The target was a DUF732 domain-containing protein from Mycobacterium colombiense, possibly a single domain of it.

Target sequence: MAHADTGAFLGELRAAGFHQSDSDLIAIGEGICGHLRDGYSVVALQQAWEQELIPKGYTHQQAVWLANSSNSLLCPGTGKFD

Starting minibinder, 63 residues: SDPMLIVFIGKKLIERARKGGLSKETARAIKKLIDHLEKNYPDNPEVKKEVKEIKEALKELEQ

Predicted complex (target, then binder):
Amino acid sequence: MAHADTGAFLGELRAAGFHQSDSDLIAIGEGICGHLRDGYSVVALQQAWEQELIPKGYTHQQAVWLANSSNSLLCPGTGKFD
Amino acid sequence: SDPMLIVFIGKKLIERARKGGLSKETARAIKKLIDHLEKNYPDNPEVKKEVKEIKEALKELEQ
Repeated sequence: MAHADTGAFLGELRAAGFHQSDSDLIAIGEGICGHLRDGYSVVALQQAWEQELIPKGYTHQQAVWLANSSNSLLCPGTGKFD
Repeated sequence: SDPMLIVFIGKKLIERARKGGLSKETARAIKKLIDHLEKNYPDNPEVKKEVKEIKEALKELEQ
């Protein structure tokens, strides 16, 4: 079916400024994929979490990249997204 | 590295499950995050506290 590209996922998040280890980033992305499998749209998820991530020191772009990269690269075709 | 983003995601999965019910996929996602946190942060007291809370919430939801 769809193929995860974990290397590309990690590369995109590092370019977006995430400093967590590879294993932590994968755990983060897998959790986001769980939300997407439960029917959250990528846009709605990123918007909802952006408000909570900004106070934690993340940027708007990081919240966008986290949701988009998880959806497109870690769990492509596994949920109801676009 | 900062495990608290992982804790945040786990708490959000719990929050969703409390509102909409616990799916098998969500339970699996939460268990994976717990396992990851326990393996990678076994001596972090803040993580241990949060993992205990997430485990308790998951147990309640699975009943």

The site was mostly helical. It ran from the target's acidic D24, past I28 and the glycines G31 and G34, to H35 and D38, with hydrophobic W49 and L53 and charged E52 and K56 alongside. The binder met it mainly through helices 1 and 2. Every structure and binding verdict here came from computation rather than experiment. Each variant carried swaps in the binder and was compared with the template, the best design up to that point.

## Variant 1

F8→Y added a hydroxyl to a helix 1 ring lying against target W49, E52 and L53, while L22→I changed a loop residue with no stable target contact. The predicted classification was affinity-reducing. No reliable pose emerged to explain why, and the starting design remained the template.

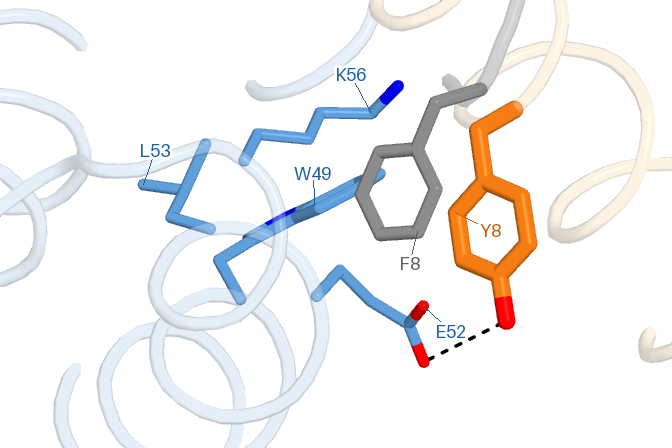
F8→Y beside target W49, E52 and L53, with the old side chain gray, the new one orange and target residues blue. Throughout, dashed lines are the polar contacts of just the one model drawn; some don't hold up in repeat predictions, and the text doesn't count them.

## Variant 2

D2→P replaced a loop residue that grazed target Q20, and Y41→M a loop tyrosine that rested on and hydrogen-bonded to target D24. The variant was predicted to bind far worse. Its placement was uncertain, but losing the tyrosine hydroxyl or stiffening the N-terminus could have contributed.

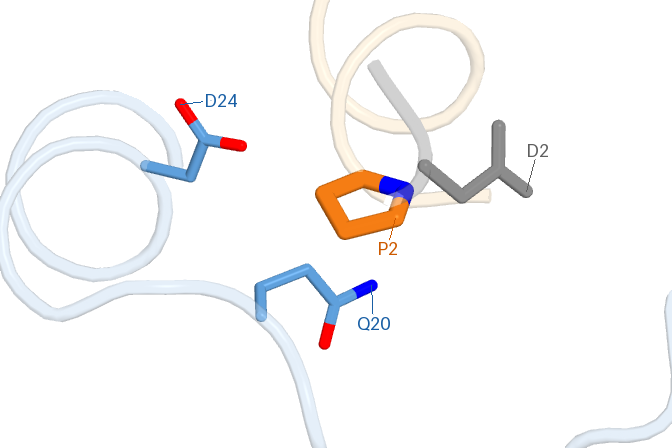
D2→P laid onto the template's pose, near target Q20 and D24.

## Variant 3

K12→L and L13→F changed neighbours on helix 1. K12 had formed a salt bridge with target E52, and L13 had leaned on target H35. Predicted binding went sharply up against the template, and both swaps were carried forward.

L12 packed against target H35 and made a backbone hydrogen bond to Y40, while F13 covered target G31, G34 and H35. Glycines leave a helix surface open, which probably suited a broad, flat ring, though the two swaps could not be credited separately. Elsewhere, binder D2 gained a salt bridge to target K56, and binder L5 traded target Y58 for W49 and K56.

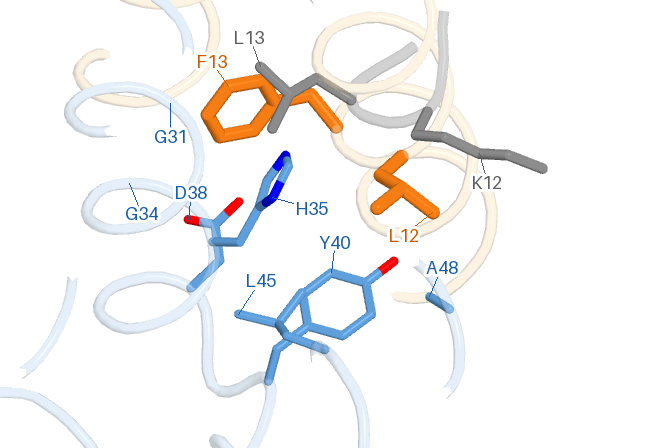
K12→L and L13→F with target G31, G34, H35 and Y40.

## Variant 4

F13→L removed the ring over target G31, G34 and H35. R16→I replaced a helix 1 arginine that touched target D38, G39 and Y40 and hydrogen-bonded to the D38 backbone. The computed binding outcome, relative to the template, was a large loss. No dependable pose was found, plausibly because leucine covers less surface and isoleucine's side chain cannot donate a hydrogen bond.

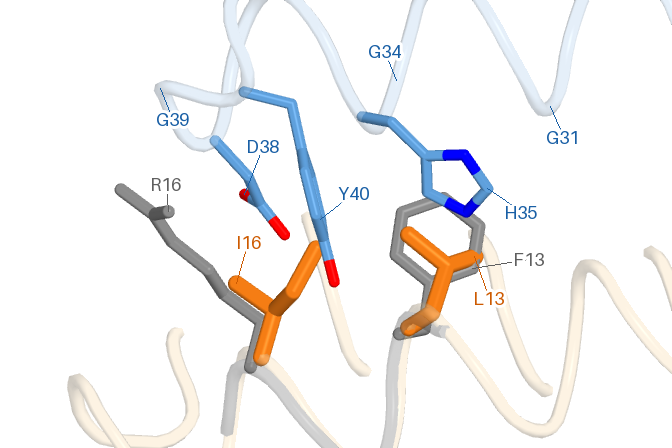
F13→L and R16→I laid onto the template's pose, near target G31, H35, D38 and Y40.

## Variant 5

L5→E altered a helix 1 leucine nestled among target I28, W49, L53 and K56, and T26→F a helix 2 threonine hydrogen-bonded to target D38. Under these swaps, predicted affinity moved steeply downward. The complex could not be modelled with confidence. A charge in a largely hydrophobic patch and a missing hydroxyl were both likely costs.

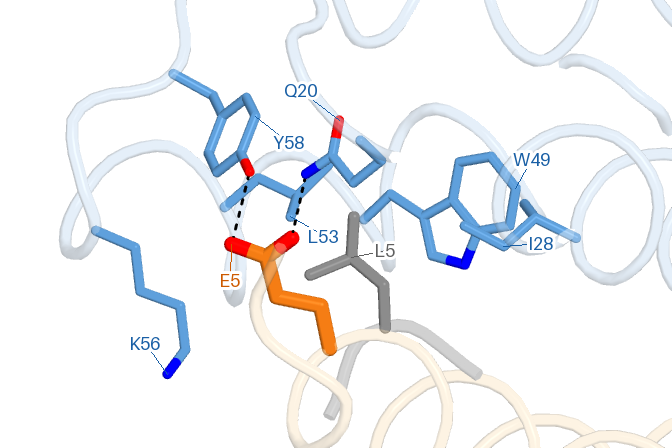
L5→E among target I28, W49, L53 and K56.

## Variant 6

S1→F enlarged the first residue, which brushed target Q20, and R16→S shortened the side chain reaching target D38, G39 and Y40. The pair was computed to be strongly affinity-reducing. F1 settled against target H19 and Q20, but S16 only skimmed target H35 and Y40. The added packing apparently could not make up for arginine's reach and hydrogen bond.

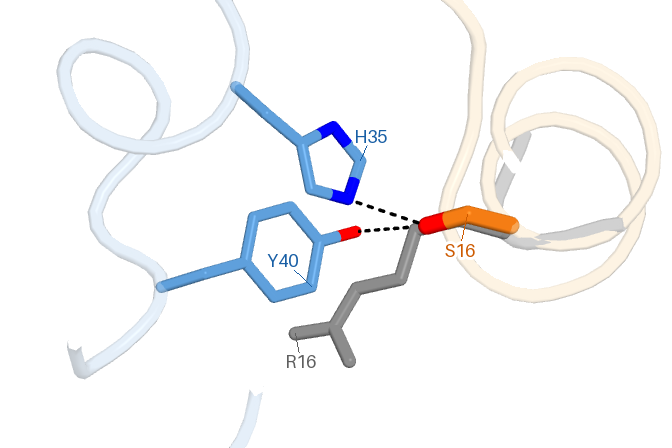
R16→S near target H35 and Y40, with the old binder laid onto the new pose.

## Variant 7

D2→E lengthened the residue salt-bridged to target K56, and S23→D charged a binder loop serine in faint contact with target D38. This variant was expected to bind much worse. E2 lay against target Q20 without the bridge, and D23 sat close to target D38. Repulsion between those two acids probably added to the cost of the lost ion pair.

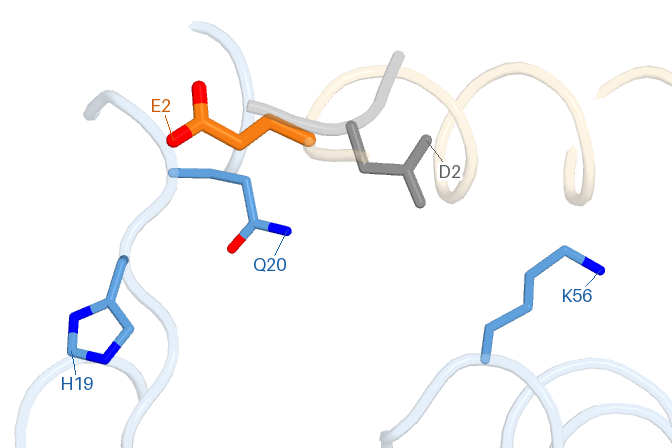
D2→E with target H19, Q20 and K56.

## Variant 8

D2→E, again at the partner of target K56, came with L33→F, at a helix 2 leucine that hardly reached target A27. Modelled binding was far down against the template. F33 contacted target A27 and I28, but the pose shifted: the salt bridge disappeared and binder F8 left target A48 and W49. The larger ring may have displaced the binder.

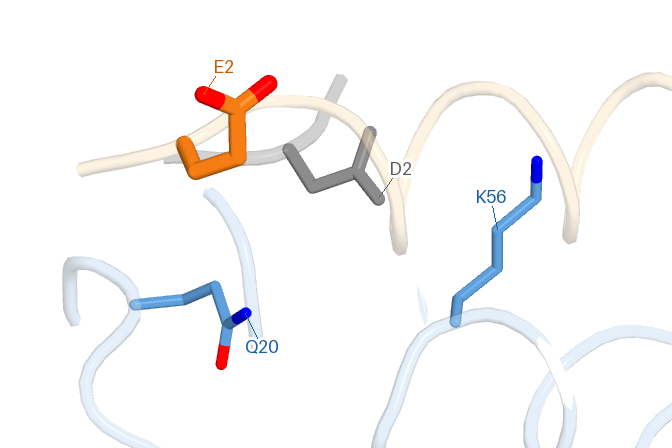
D2→E with target Q20 and K56.

## Variant 9

L5→W enlarged the leucine touching target I28, W49, L53 and K56. H36→F replaced a helix 2 histidine that lay on target S23 and A27 and hydrogen-bonded to D24. The predicted result for binding was a heavy loss. With no trustworthy pose, crowding at binder position 5 and a lost hydrogen bond at 36 remained only possibilities.

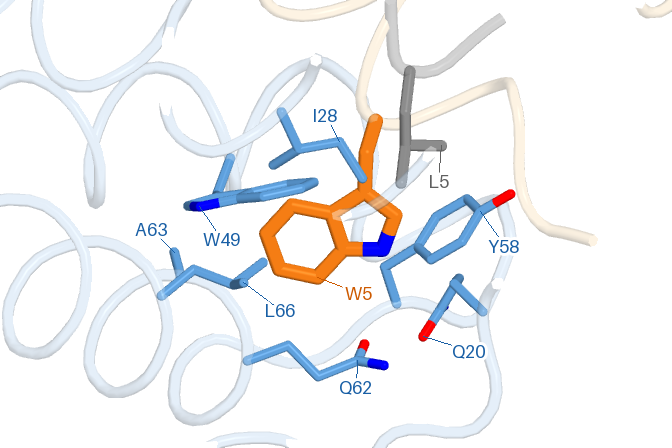
L5→W among target I28, W49, Y58 and L66.

## Variant 10

L5→Y and L12→Y put tyrosines on helix 1. L5 had occupied the target patch around I28 and W49, and L12 had contacted target H35 and Y40. With these swaps, computed affinity fell a long way. The binder found no convincing placement, perhaps because rigid rings fitted poorly where leucines had sat.

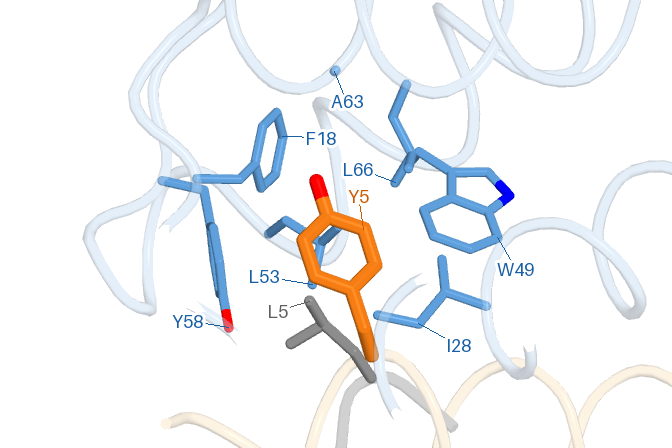
L5→Y among target I28, W49, L53 and Y58.

## Variant 11

L12→F changed the contact with target H35 and Y40, and H36→F the contact with target S23, D24 and A27. The prediction classed the pair as strongly affinity-reducing. The pose was unresolved. Extra bulk at binder position 12, or a ring at 36 unable to hydrogen-bond to target D24, could have been responsible.

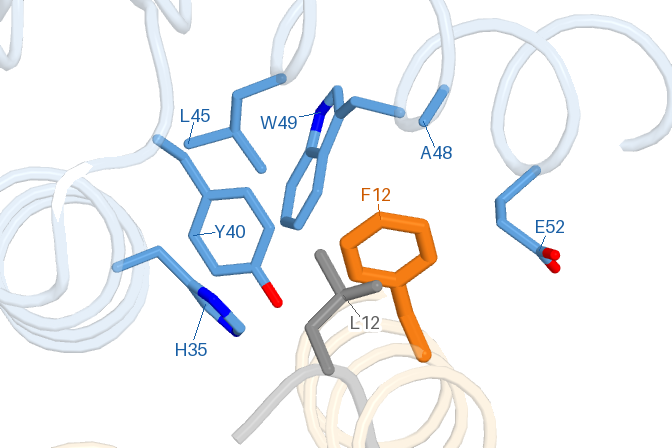
L12→F near target H35, Y40, L45 and W49.

## Variant 12

M4→N replaced a helix 1 methionine just brushing target E52 and K56, and F13→N the ring across target G31, G34 and H35. The variant was modelled as binding far worse. N4 touched target K56 and N13 hydrogen-bonded to the target G31 backbone, but binder D2 lost its salt bridge. A polar contact seemed a poor substitute for the ring's coverage.

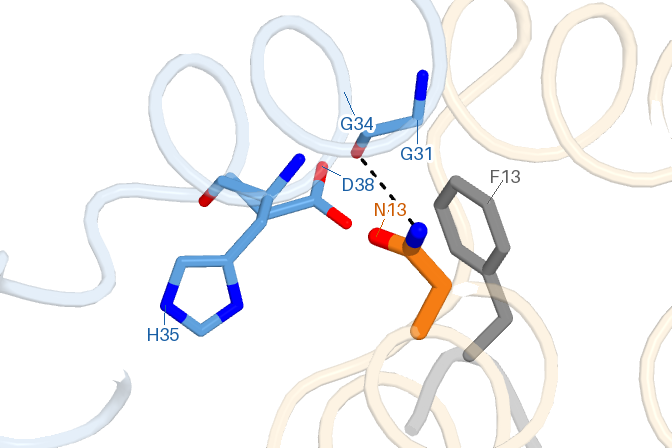
F13→N with target G31, G34 and H35.

## Variant 13

F13→K put a flexible, charged chain at the position facing the target's glycines and H35, and N40→M changed a helix 2 residue grazing target S23. Predicted binding dropped well below the template's. K13 touched target G31 and bonded to its backbone, but left G34 and H35 uncovered, a probable cost. M40 stayed peripheral, and the salt bridge to target K56 was lost.

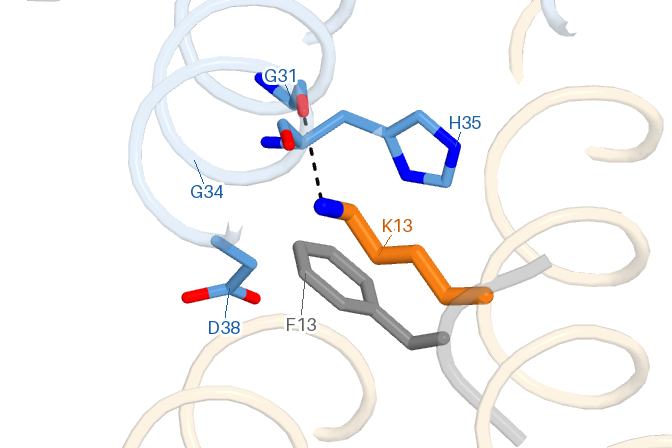
F13→K with target G31, G34, H35 and D38.

## Variant 14

I9→P replaced a helix 1 isoleucine that touched target I28, G31, H35 and W49, with a backbone hydrogen bond to H35. H36→Y replaced the histidine facing target S23, D24 and A27. The computed binding outcome was a gain, and this variant became the template.

Y36 packed against those same target residues and hydrogen-bonded to both side chain and backbone of target S23 and D24. P9 kept only the backbone bond to target H35 and the packing on W49. Tyrosine's longer reach and hydroxyl offered a plausible explanation, since proline lost contacts and usually strains a helix, but neither swap was tried alone.

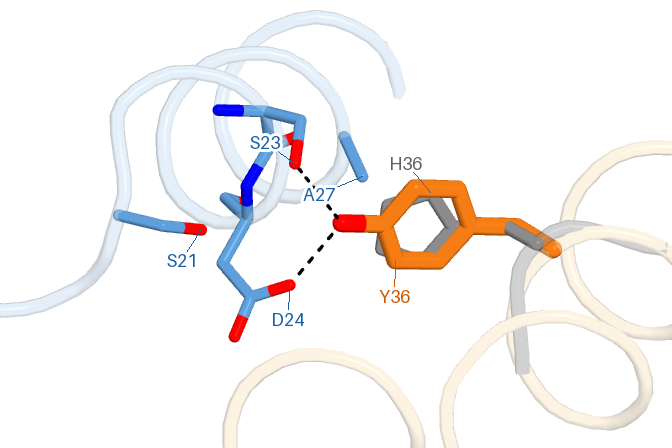
H36→Y with target S23, D24 and A27.

## Variant 15

F8→L and F13→Q removed two rings, the first resting on target A48, W49 and E52, the second on target G31, G34 and H35. Under this pair, expected affinity moved sharply downward. L8 no longer reached target A48, Q13 kept only target H35, and binder L12 lost its bond to target Y40. Thinner packing along helix 1 was the likely cause.

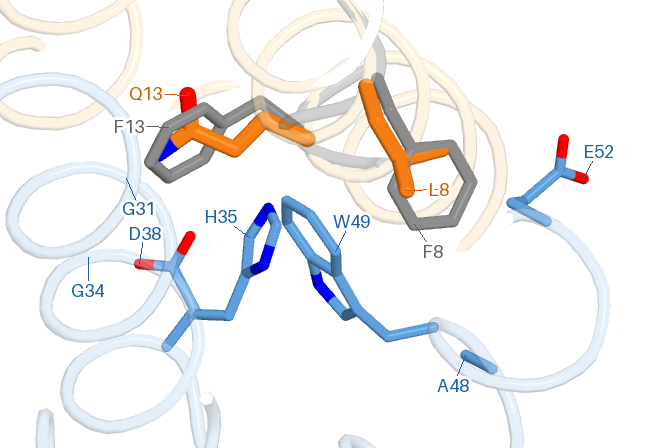
F8→L and F13→Q with target G31, H35, A48 and W49.

## Variant 16

F8→W enlarged the ring on target A48, W49 and E52, and Y36→K replaced the tyrosine bonded to target S23 and D24. The predicted classification was strongly affinity-reducing. W8 kept the same partners, whereas K36 touched only target A27, forming no salt bridge with D24. This pointed to the lost hydrogen bonds, without clearing the tryptophan.

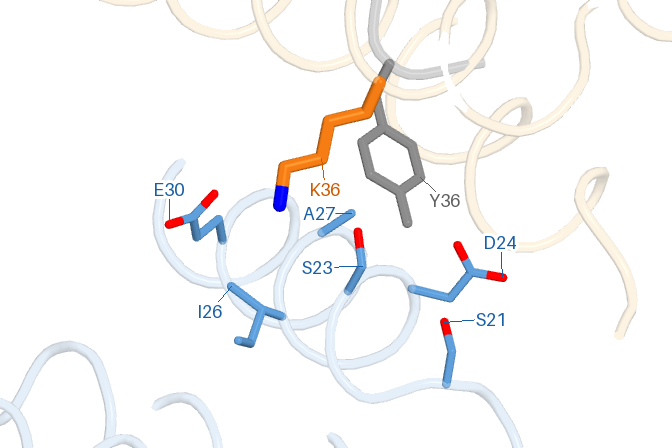
Y36→K with target S23, D24, A27 and E30.

## Variant 17

F13→V shrank the residue covering target G31, G34 and H35, and Y41→R replaced the loop tyrosine bonded to target D24. The variant was predicted to bind much more weakly. R41 formed a salt bridge with target D24, but V13 scarcely reached target H35, and binder K32 lost its bridge to target E30. The new ion pair apparently did not offset these losses.

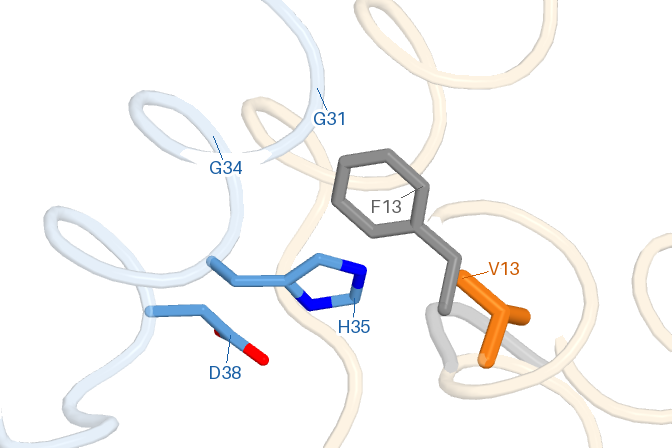
F13→V with target G31, G34 and H35.

## Variant 18

L12→E placed an acid at the contact with target H35 and Y40, and T26→I removed the hydroxyl at the contact with target D38. Computed binding was down steeply from the template. No firm pose resulted. Burying a charge and depriving target D38 of a hydrogen bond were both plausible penalties.

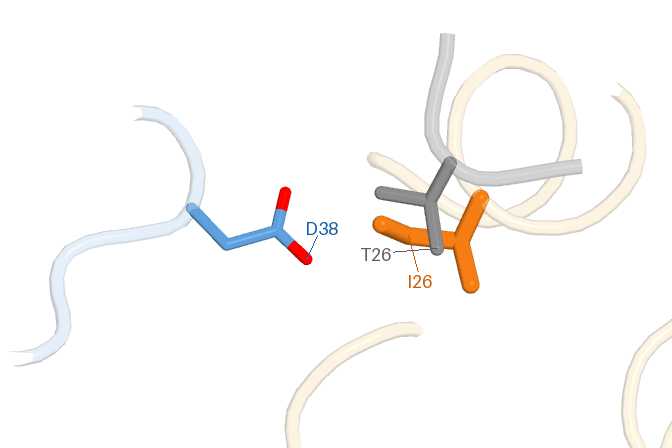
T26→I laid onto the template's pose, beside target D38.

## Variant 19

I6→Y enlarged a helix 1 residue set against target D24 and I28, and L33→V trimmed one in marginal contact with target A27. Measured against the template's prediction, the expected binding outcome was a large loss. The pose was too uncertain to show why, although tyrosine may have been too bulky.

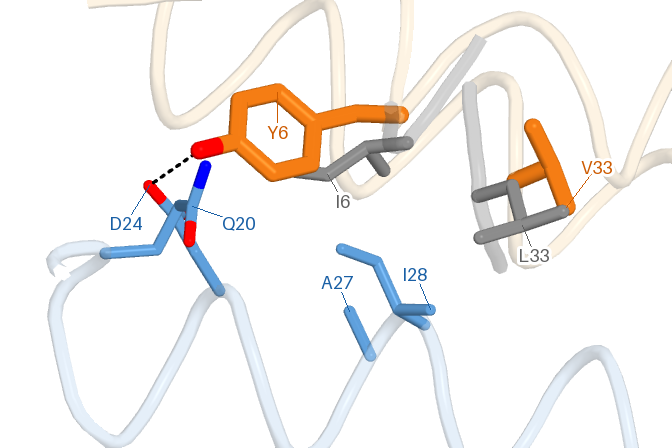
I6→Y and L33→V with target D24, A27 and I28.

## The final design and what the target favored

The best design was variant 14, carrying I9→P, K12→L, L13→F and H36→Y. It was predicted to bind far better than the start, with a confidently modelled interface.

Final sequence: SDPMLIVFPGKLFIERARKGGLSKETARAIKKLIDYLEKNYPDNPEVKKEVKEIKEALKELEQ

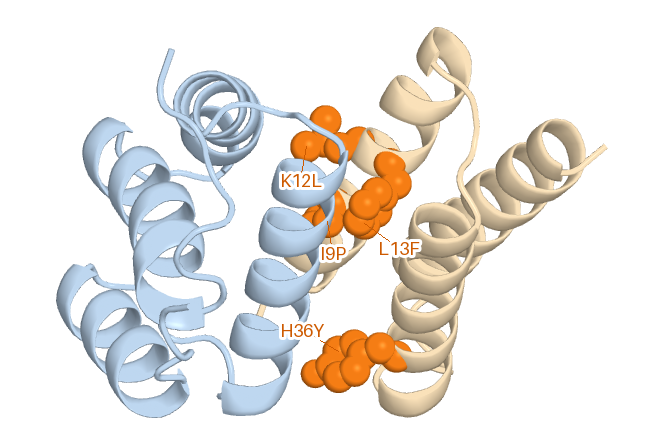
The final complex, with the target pale blue, the binder pale orange and side chains that differ from the start as orange spheres.

Because swaps always came in pairs, preferences at single positions were inferences. The predictions favored a closely fitted hydrophobic face on binder helix 1: L5 and I6 around target I28, F8 and P9 on target W49, L12 against target H35, and the flat ring of F13 over target G31 and G34. Proline was accommodated, though not shown to help by itself.

Around that face, they favored polar partners: binder Y36 and Y41 hydrogen-bonding to target D24, binder R16 and T26 to target D38, and binder D2 and K32 pairing with target K56 and E30, respectively. On the binder, they argued against acids or aromatics at 5 and 12, smaller or polar residues at 13, removing the hydrogen-bonding groups at 16, 26, 36 and 41, lengthening D2, and placing a negative charge beside target D38.